# Antibody Fv variants against a VOC domain-containing protein

The target is a VOC domain-containing protein: MEFASIRIVTDDVDRLARFYELVTGTVAARPAPVFAEIRTAGGGAALAIGSTATVAMLGDRAPRPGSNDSVIIELQVDDVDAEFARLRDALDDVVLEPSTMPWGNRSTLFRDPDGNLVNLFSRPAG

Starting Fv, with each chain numbered sequentially: VH: QVQLVQSGAEVKKPGSSVKVSCKASGGLENLVALHWVRQAPGQGLEWIGRIGAFTYKTNYNQKFKGRATITADKSTSTAYMELSSLRSEDTAVYYCARRGFSPSGSLDYWGQGTLVTVSS VL: QIQLTQSPSSLSASVGDRVTITCSASSSVSYIYWYQQKPGKAPKAWIYYTSNLESGVPSRFSGSGSGTDYTLTISSLQPEDFATYYCQQHSSNSATFGGGTKVEIK

All structures and changes in binding described here are computed predictions, not measurements.

1. Heavy-chain p.Phe54Asn + p.Phe101Arg gives much lower predicted affinity than the starting design, which stays the running best. Originally, heavy-chain Phe54 nestles among target Arg18, Phe19, Leu22, Ala90 and Pro113, while heavy-chain Phe101 also meets Leu22. The variant cannot be placed reliably on the target. Polar side chains probably suit this largely hydrophobic patch poorly, though the two effects cannot be separated.

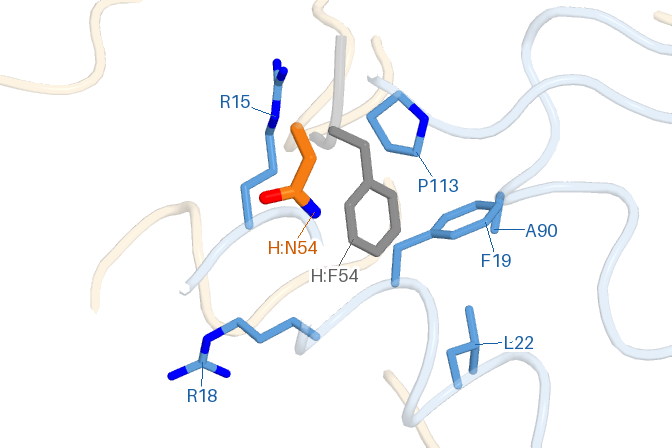
Heavy-chain p.Phe54Asn laid onto the earlier pose, with the old side chain gray, the new one orange and target residues, including Phe19 and Leu22, blue. Dashes in these pictures mark polar contacts in a single prediction; a bond that most other predictions lack is treated as absent in the text.

2. Light-chain p.Tyr31Arg + p.His90Asn leaves predicted affinity about the same and is not kept. Light-chain Arg31 still rests against target Ala85 but lacks the tyrosine's hydrogen bond to its backbone. Light-chain Asn90 trades contact with target Asp89 for a backbone hydrogen bond to target Arg88. The salt bridge to Asp89 passes from heavy-chain Arg50 to Arg99, so gains and losses may cancel.

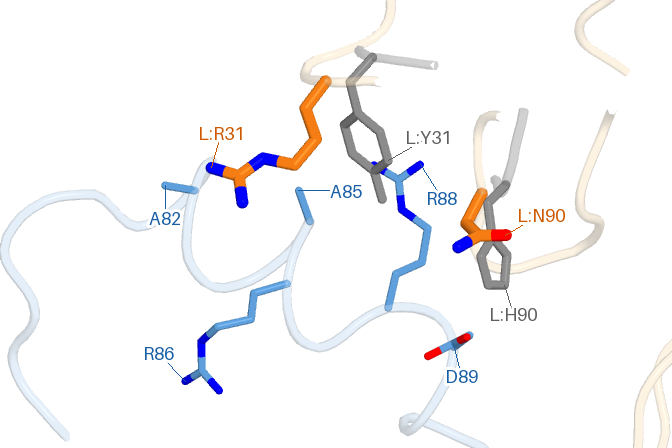
Light-chain p.Tyr31Arg + p.His90Asn beside target Ala85, Arg88 and Asp89.

3. Heavy-chain p.Lys57Tyr + light-chain p.Ser92Gln + p.Asn93Trp is expected to make little difference, and the running best stands. Heavy-chain Tyr57 stays against target Asp92 but loses the hydrogen bond to its backbone. Light-chain Trp93 lies along target Arg88 instead of hydrogen-bonding to it, and bonds to the backbone of target Leu91. Light-chain Gln92 remains peripheral.

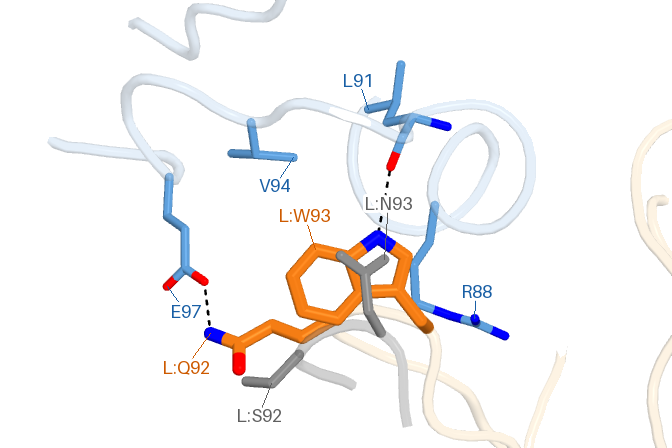
Light-chain p.Asn93Trp + p.Ser92Gln near target Arg88, Leu91 and Glu97.

4. Heavy-chain p.Glu29Asp + p.Asn30Gln + p.Arg99Met is expected to hurt greatly and is dropped. In the running best, heavy-chain Glu29 grazes target Arg18 and heavy-chain Asn30 hydrogen-bonds to it. Heavy-chain Arg99 bonds to the backbone of target Arg86 and lies against target Asp89. The variant has no dependable modelled complex, but methionine's inability to donate a side-chain hydrogen bond is one possible cause.

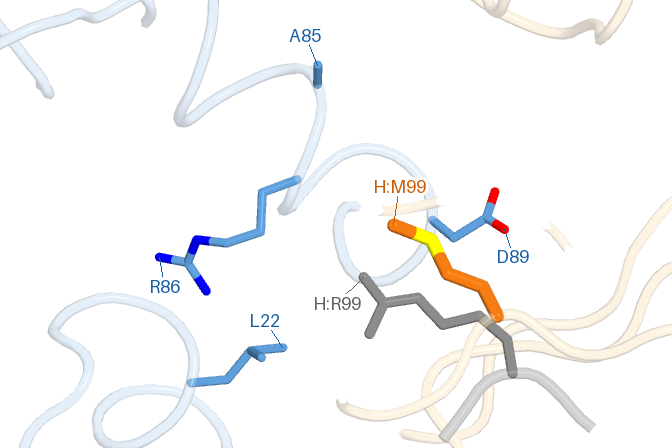
Heavy-chain p.Arg99Met with target Leu22, Ala85, Arg86 and Asp89.

5. With heavy-chain p.Gly52Glu + light-chain p.Ser92Asp + p.Asn93Ser, predicted affinity is far lower, and nothing carries forward. Beforehand, heavy-chain Gly52 sits near target Asp92, light-chain Ser92 skims target Arg88 and Glu97, and light-chain Asn93 hydrogen-bonds to Arg88. The new arrangement is uncertain. Adding carboxylates beside acidic target residues plausibly causes repulsion, and glutamate may not fit where glycine does.

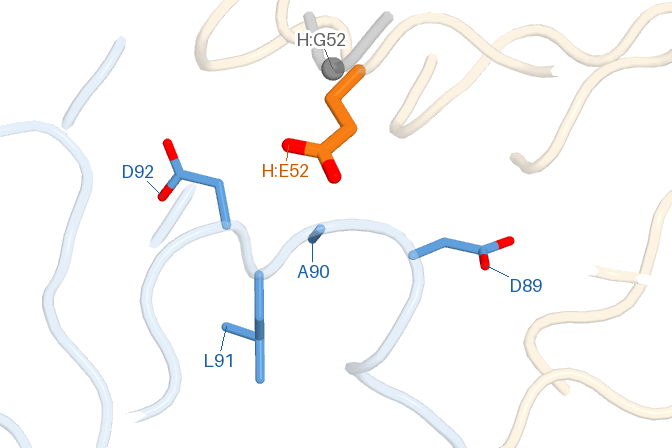
Heavy-chain p.Gly52Glu beside the target stretch from Asp89 to Asp92.

6. Heavy-chain p.Arg99Leu + light-chain p.His90Arg lowers predicted affinity sharply and is set aside. Both original residues touch target Asp89, and no trustworthy placement emerges without them. Leucine cannot reproduce the hydrogen bond from heavy-chain Arg99 to the target Arg86 backbone, and an arginine supplied by the light chain apparently does not compensate.

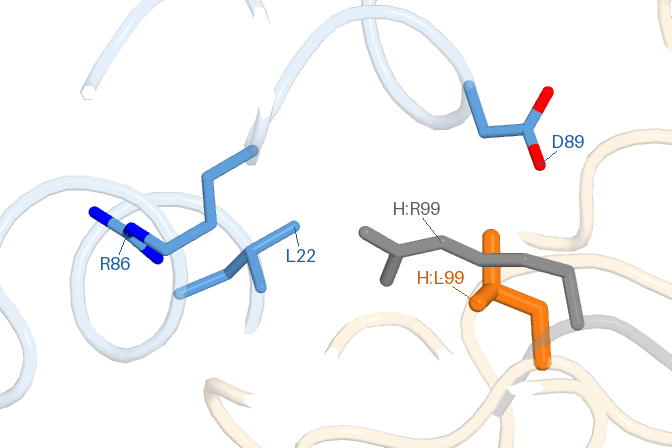
Heavy-chain p.Arg99Leu with target Leu22, Arg86 and Asp89.

7. Heavy-chain p.Val32Ile + p.Arg50Lys + p.Phe54Leu is expected to hurt severely, leaving the running best unchanged. Heavy-chain Val32 ordinarily meets target Leu22 and Ala90, while heavy-chain Arg50 forms salt bridges with target Asp89 and Asp92. The variant's contacts cannot be assigned. Lysine keeps the charge and leucine the hydrophobicity, so side-chain shape may matter, although no single mutation can be blamed.

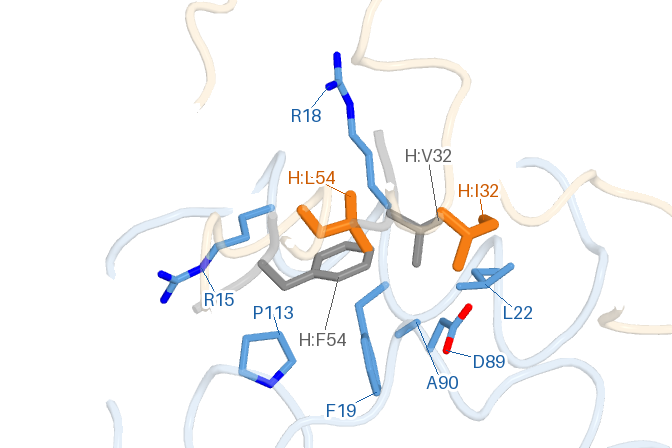
Heavy-chain p.Phe54Leu + p.Val32Ile among target Arg18, Phe19, Leu22 and Ala90.

8. For heavy-chain p.Asn30Tyr + p.Arg99Asn + light-chain p.Tyr31Trp, predicted affinity is essentially unchanged, and the variant is not adopted. Heavy-chain Tyr30 loses the hydrogen bond to target Arg18. Heavy-chain Asn99 bonds to target Asp89 in place of the Arg86 backbone, suggesting that a neutral polar group can serve here. Light-chain Trp31 gives up a hydrogen bond but spreads across target Phe84, Ala85 and Arg88, perhaps offsetting the losses.

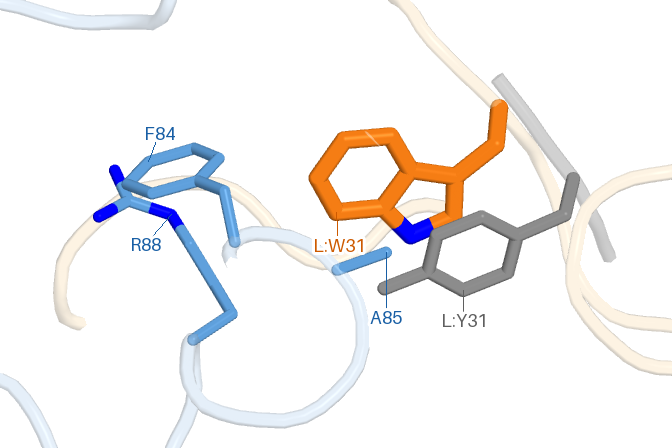
Light-chain p.Tyr31Trp beside target Phe84, Ala85 and Arg88.

9. Heavy-chain p.Phe54Ile + p.Arg99Glu + light-chain p.Ser92Gly has much lower predicted affinity and is discarded. Its binding geometry is unresolved, so only the old contacts offer clues. Isoleucine removes the aromatic ring from the patch around target Phe19, and glutamate brings negative charge toward target Asp89. Either could be costly, whereas light-chain Ser92 has little contact to lose.

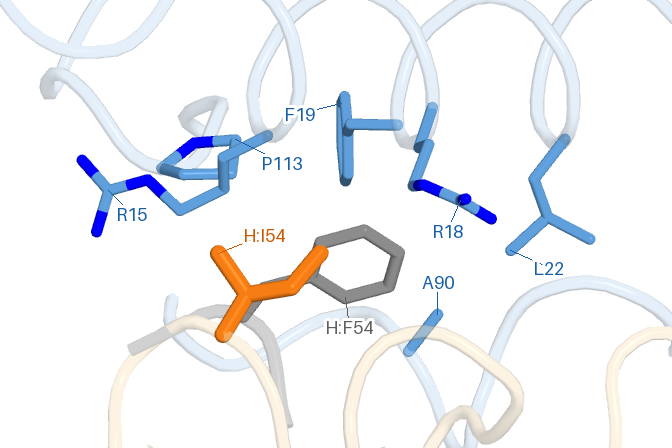
Heavy-chain p.Phe54Ile laid onto the earlier pose, with target Arg18, Phe19, Leu22 and Pro113.

10. Heavy-chain p.Phe54Trp + light-chain p.Glu54Gln + p.Asn93Trp is expected to help and becomes the running best. Heavy-chain Trp54 leaves target Leu22 but extends against target Arg15 and Asp92. It also hydrogen-bonds to the target Ala90 backbone, which a phenyl ring cannot do. Light-chain Trp93 swaps the bond to target Arg88 for one to the Leu91 backbone, and light-chain position 54 stays off the interface. Heavy-chain Arg99 gains a salt bridge to target Asp89, while heavy-chain Phe101 loses target Leu22. The heavy-chain tryptophan is a plausible contributor, but its effect is not isolated.

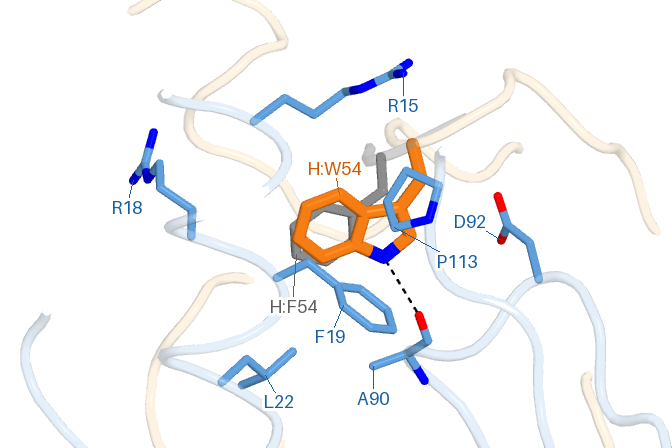
Heavy-chain p.Phe54Trp among target Arg15, Phe19, Ala90 and Asp92.

11. Heavy-chain p.His35Phe + p.Trp54Phe + p.Arg99Gly puts predicted affinity far below that of the new running best and is not retained. Heavy-chain His35 has no persistent contact at this stage, but the other mutations remove the groups that bond to target Ala90 and Asp89. No reliable complex is obtained. Glycine may leave both a cavity and an unpartnered target charge.

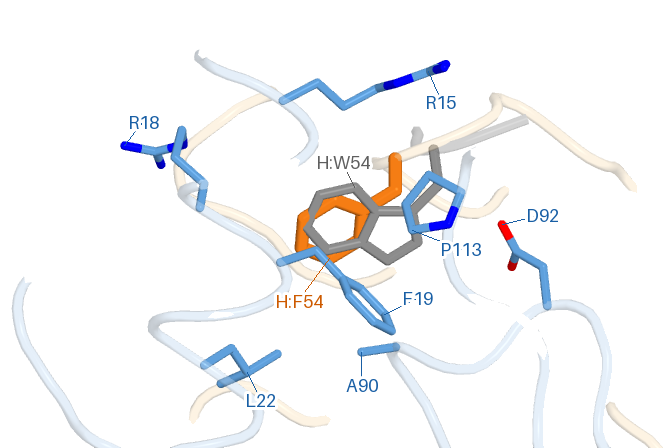
Heavy-chain p.Trp54Phe with target Arg18, Phe19, Ala90 and Pro113.

12. Heavy-chain p.Asn30Thr + p.Lys57Ser + light-chain p.Tyr31Ala is expected to hurt, so the running best holds. Heavy-chain Ser57 keeps the lysine's contacts with target Asp92 and adds a hydrogen bond. However, heavy-chain Thr30 no longer bonds to target Arg18, and light-chain Ala31 loses touch with target Ala85. These losses seem to outweigh the gain.

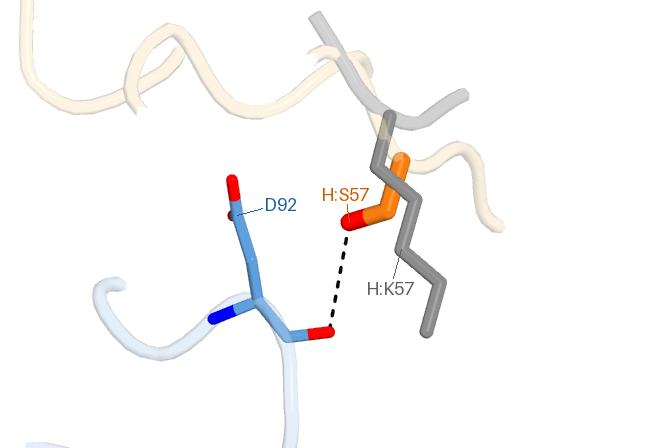
Heavy-chain p.Lys57Ser beside target Asp92.

13. With light-chain p.Ser30Arg + p.Tyr31Ser + p.Ser92Arg, predicted affinity is lower, and the variant is dropped. The long arginines reach further than the serines they replace: light-chain Arg30 meets target Asp81 and Ala85, and light-chain Arg92 forms a salt bridge with target Glu97. Light-chain Ser31, though, loses Ala85. As in variant 12, a small residue at this position may leave the target helix poorly covered.

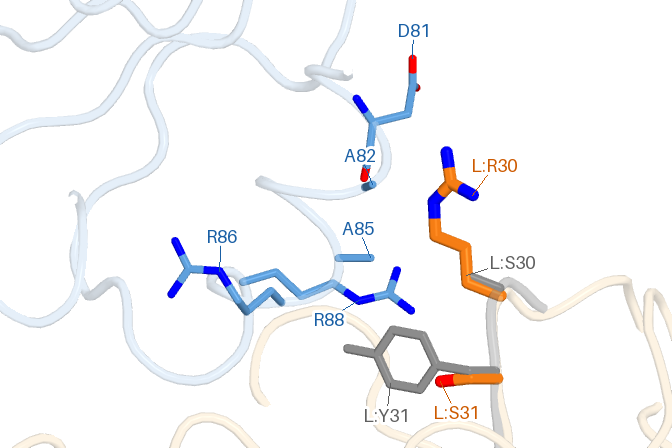
Light-chain p.Ser30Arg + p.Tyr31Ser near target Asp81, Ala82 and Ala85.

14. Heavy-chain p.His35Phe + p.Arg99Gly is expected to hurt greatly and goes no further. The arginine that pairs with target Asp89 is gone, and the Fv cannot be positioned with any certainty. Heavy-chain Trp54 is still present, so the drop seen in variant 11 does not require its loss.

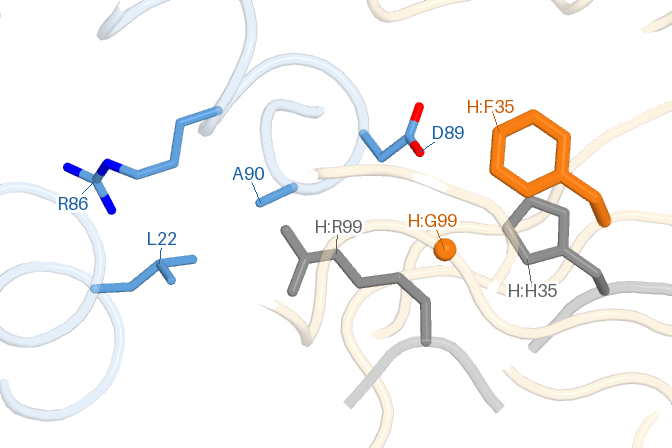
Heavy-chain p.Arg99Gly + p.His35Phe with target Arg86, Asp89 and Ala90.

15. Heavy-chain p.Trp54Phe + p.Arg99Leu + p.Gly100Ser yields far lower predicted affinity and is not kept. There is no credible model of its contacts. Leucine offers target Asp89 no polar partner, echoing variant 6, and phenylalanine cannot bond to the target Ala90 backbone. Heavy-chain Gly100 makes no lasting contact, although replacing it could alter the loop's shape.

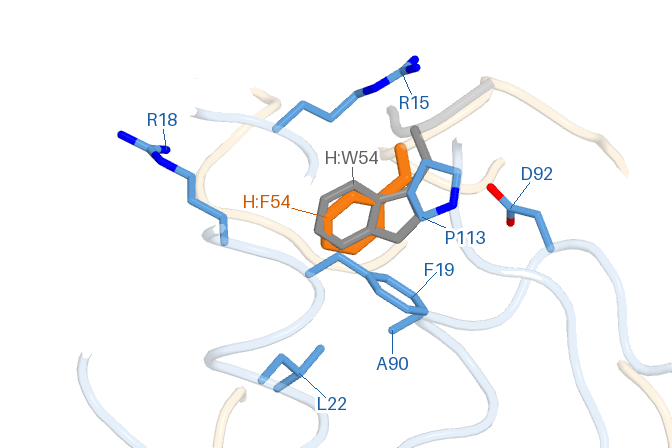
Heavy-chain p.Trp54Phe near target Arg15, Phe19, Ala90 and Asp92.

16. Heavy-chain p.His35Phe + p.Trp54Phe + light-chain p.Ser94Pro has higher predicted affinity and takes over as the running best. Heavy-chain Phe35 now presses against target Asp89, while heavy-chain Phe54 gives up the tryptophan's contacts with target Ala90 and Asp92. Light-chain Pro94 does not engage the target but may stiffen its loop, where light-chain His90, Ser91 and Trp93 gain contact with target Asp89, Ala85 and Arg88, respectively. Variant 11 shares both heavy-chain mutations, which points to the loss of heavy-chain Arg99 as its likely problem.

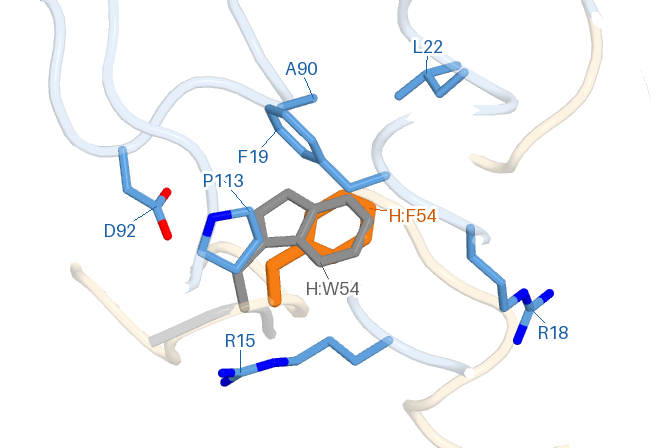
Heavy-chain p.Trp54Phe among target Arg15, Arg18, Phe19 and Pro113.

17. Heavy-chain p.Ala53Phe + p.Phe54Trp is expected to help, and both mutations are kept. Heavy-chain Trp54 again lies against target Arg15 and Asp92 and bonds to the Ala90 backbone. Heavy-chain position 53 goes from no stable contact to merely brushing target Asp92. Heavy-chain Arg99 exchanges its salt bridge for close contact with target Asp89 and Ala90, and heavy-chain Phe101 regains target Leu22. The contacts suggest a benefit from tryptophan, but the neighboring phenylalanine could act indirectly.

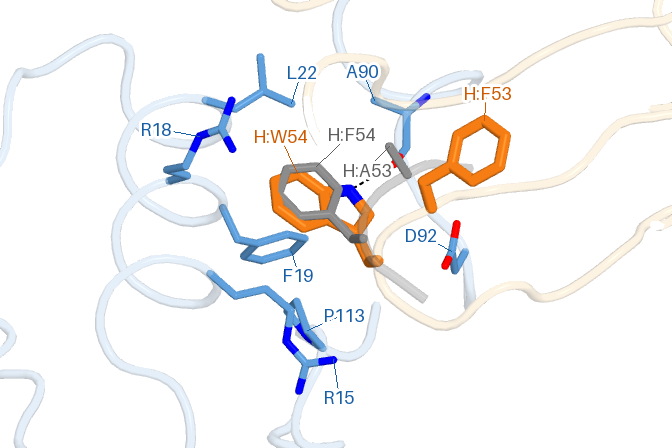
Heavy-chain p.Phe54Trp + p.Ala53Phe with target Arg15, Phe19, Ala90 and Asp92.

Variant 17 is the overall best, with a confidently modelled interface and far higher predicted affinity than the start. It carries heavy-chain p.His35Phe + p.Ala53Phe + p.Phe54Trp and light-chain p.Glu54Gln + p.Asn93Trp + p.Ser94Pro.

Final sequence: VH: QVQLVQSGAEVKKPGSSVKVSCKASGGLENLVALFWVRQAPGQGLEWIGRIGFWTYKTNYNQKFKGRATITADKSTSTAYMELSSLRSEDTAVYYCARRGFSPSGSLDYWGQGTLVTVSS VL: QIQLTQSPSSLSASVGDRVTITCSASSSVSYIYWYQQKPGKAPKAWIYYTSNLQSGVPSRFSGSGSGTDYTLTISSLQPEDFATYYCQQHSSWPATFGGGTKVEIK

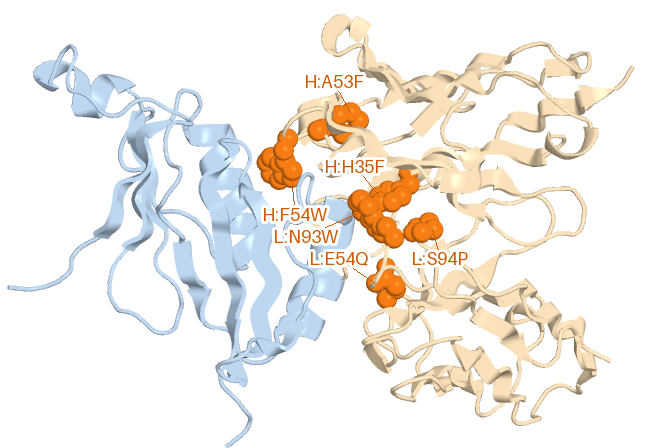
The whole final complex, with the target pale blue, the binder pale orange and side chains that differ from the start as orange spheres.

Against this target, the predictions favor an aromatic residue at heavy-chain position 54, facing target Arg15, Arg18, Phe19 and Pro113. Phenylalanine serves, and tryptophan adds a hydrogen bond to the target backbone. Nearby, hydrophobic heavy-chain Val32 and Phe101 cover target Leu22, and heavy-chain Asn30 bonds to target Arg18.

Around target Asp89 and Asp92, the predictions favor hydrogen-bond donors and positive charge, supplied by heavy-chain Arg50, Thr55, Lys57 and Arg99. Asparagine is the only replacement for Arg99 tried without a large predicted loss. Rings at heavy-chain position 35 and light-chain positions 90 and 93 flank target Asp89. Light-chain position 31 appears to need a large side chain to reach target Ala85.

The predictions disfavor nonaromatic residues at heavy-chain position 54; glycine, hydrophobic or acidic residues at heavy-chain position 99; small residues at light-chain position 31; and new acids near target Asp92 or Glu97. Every variant combines mutations, so these preferences are inferred from patterns across variants.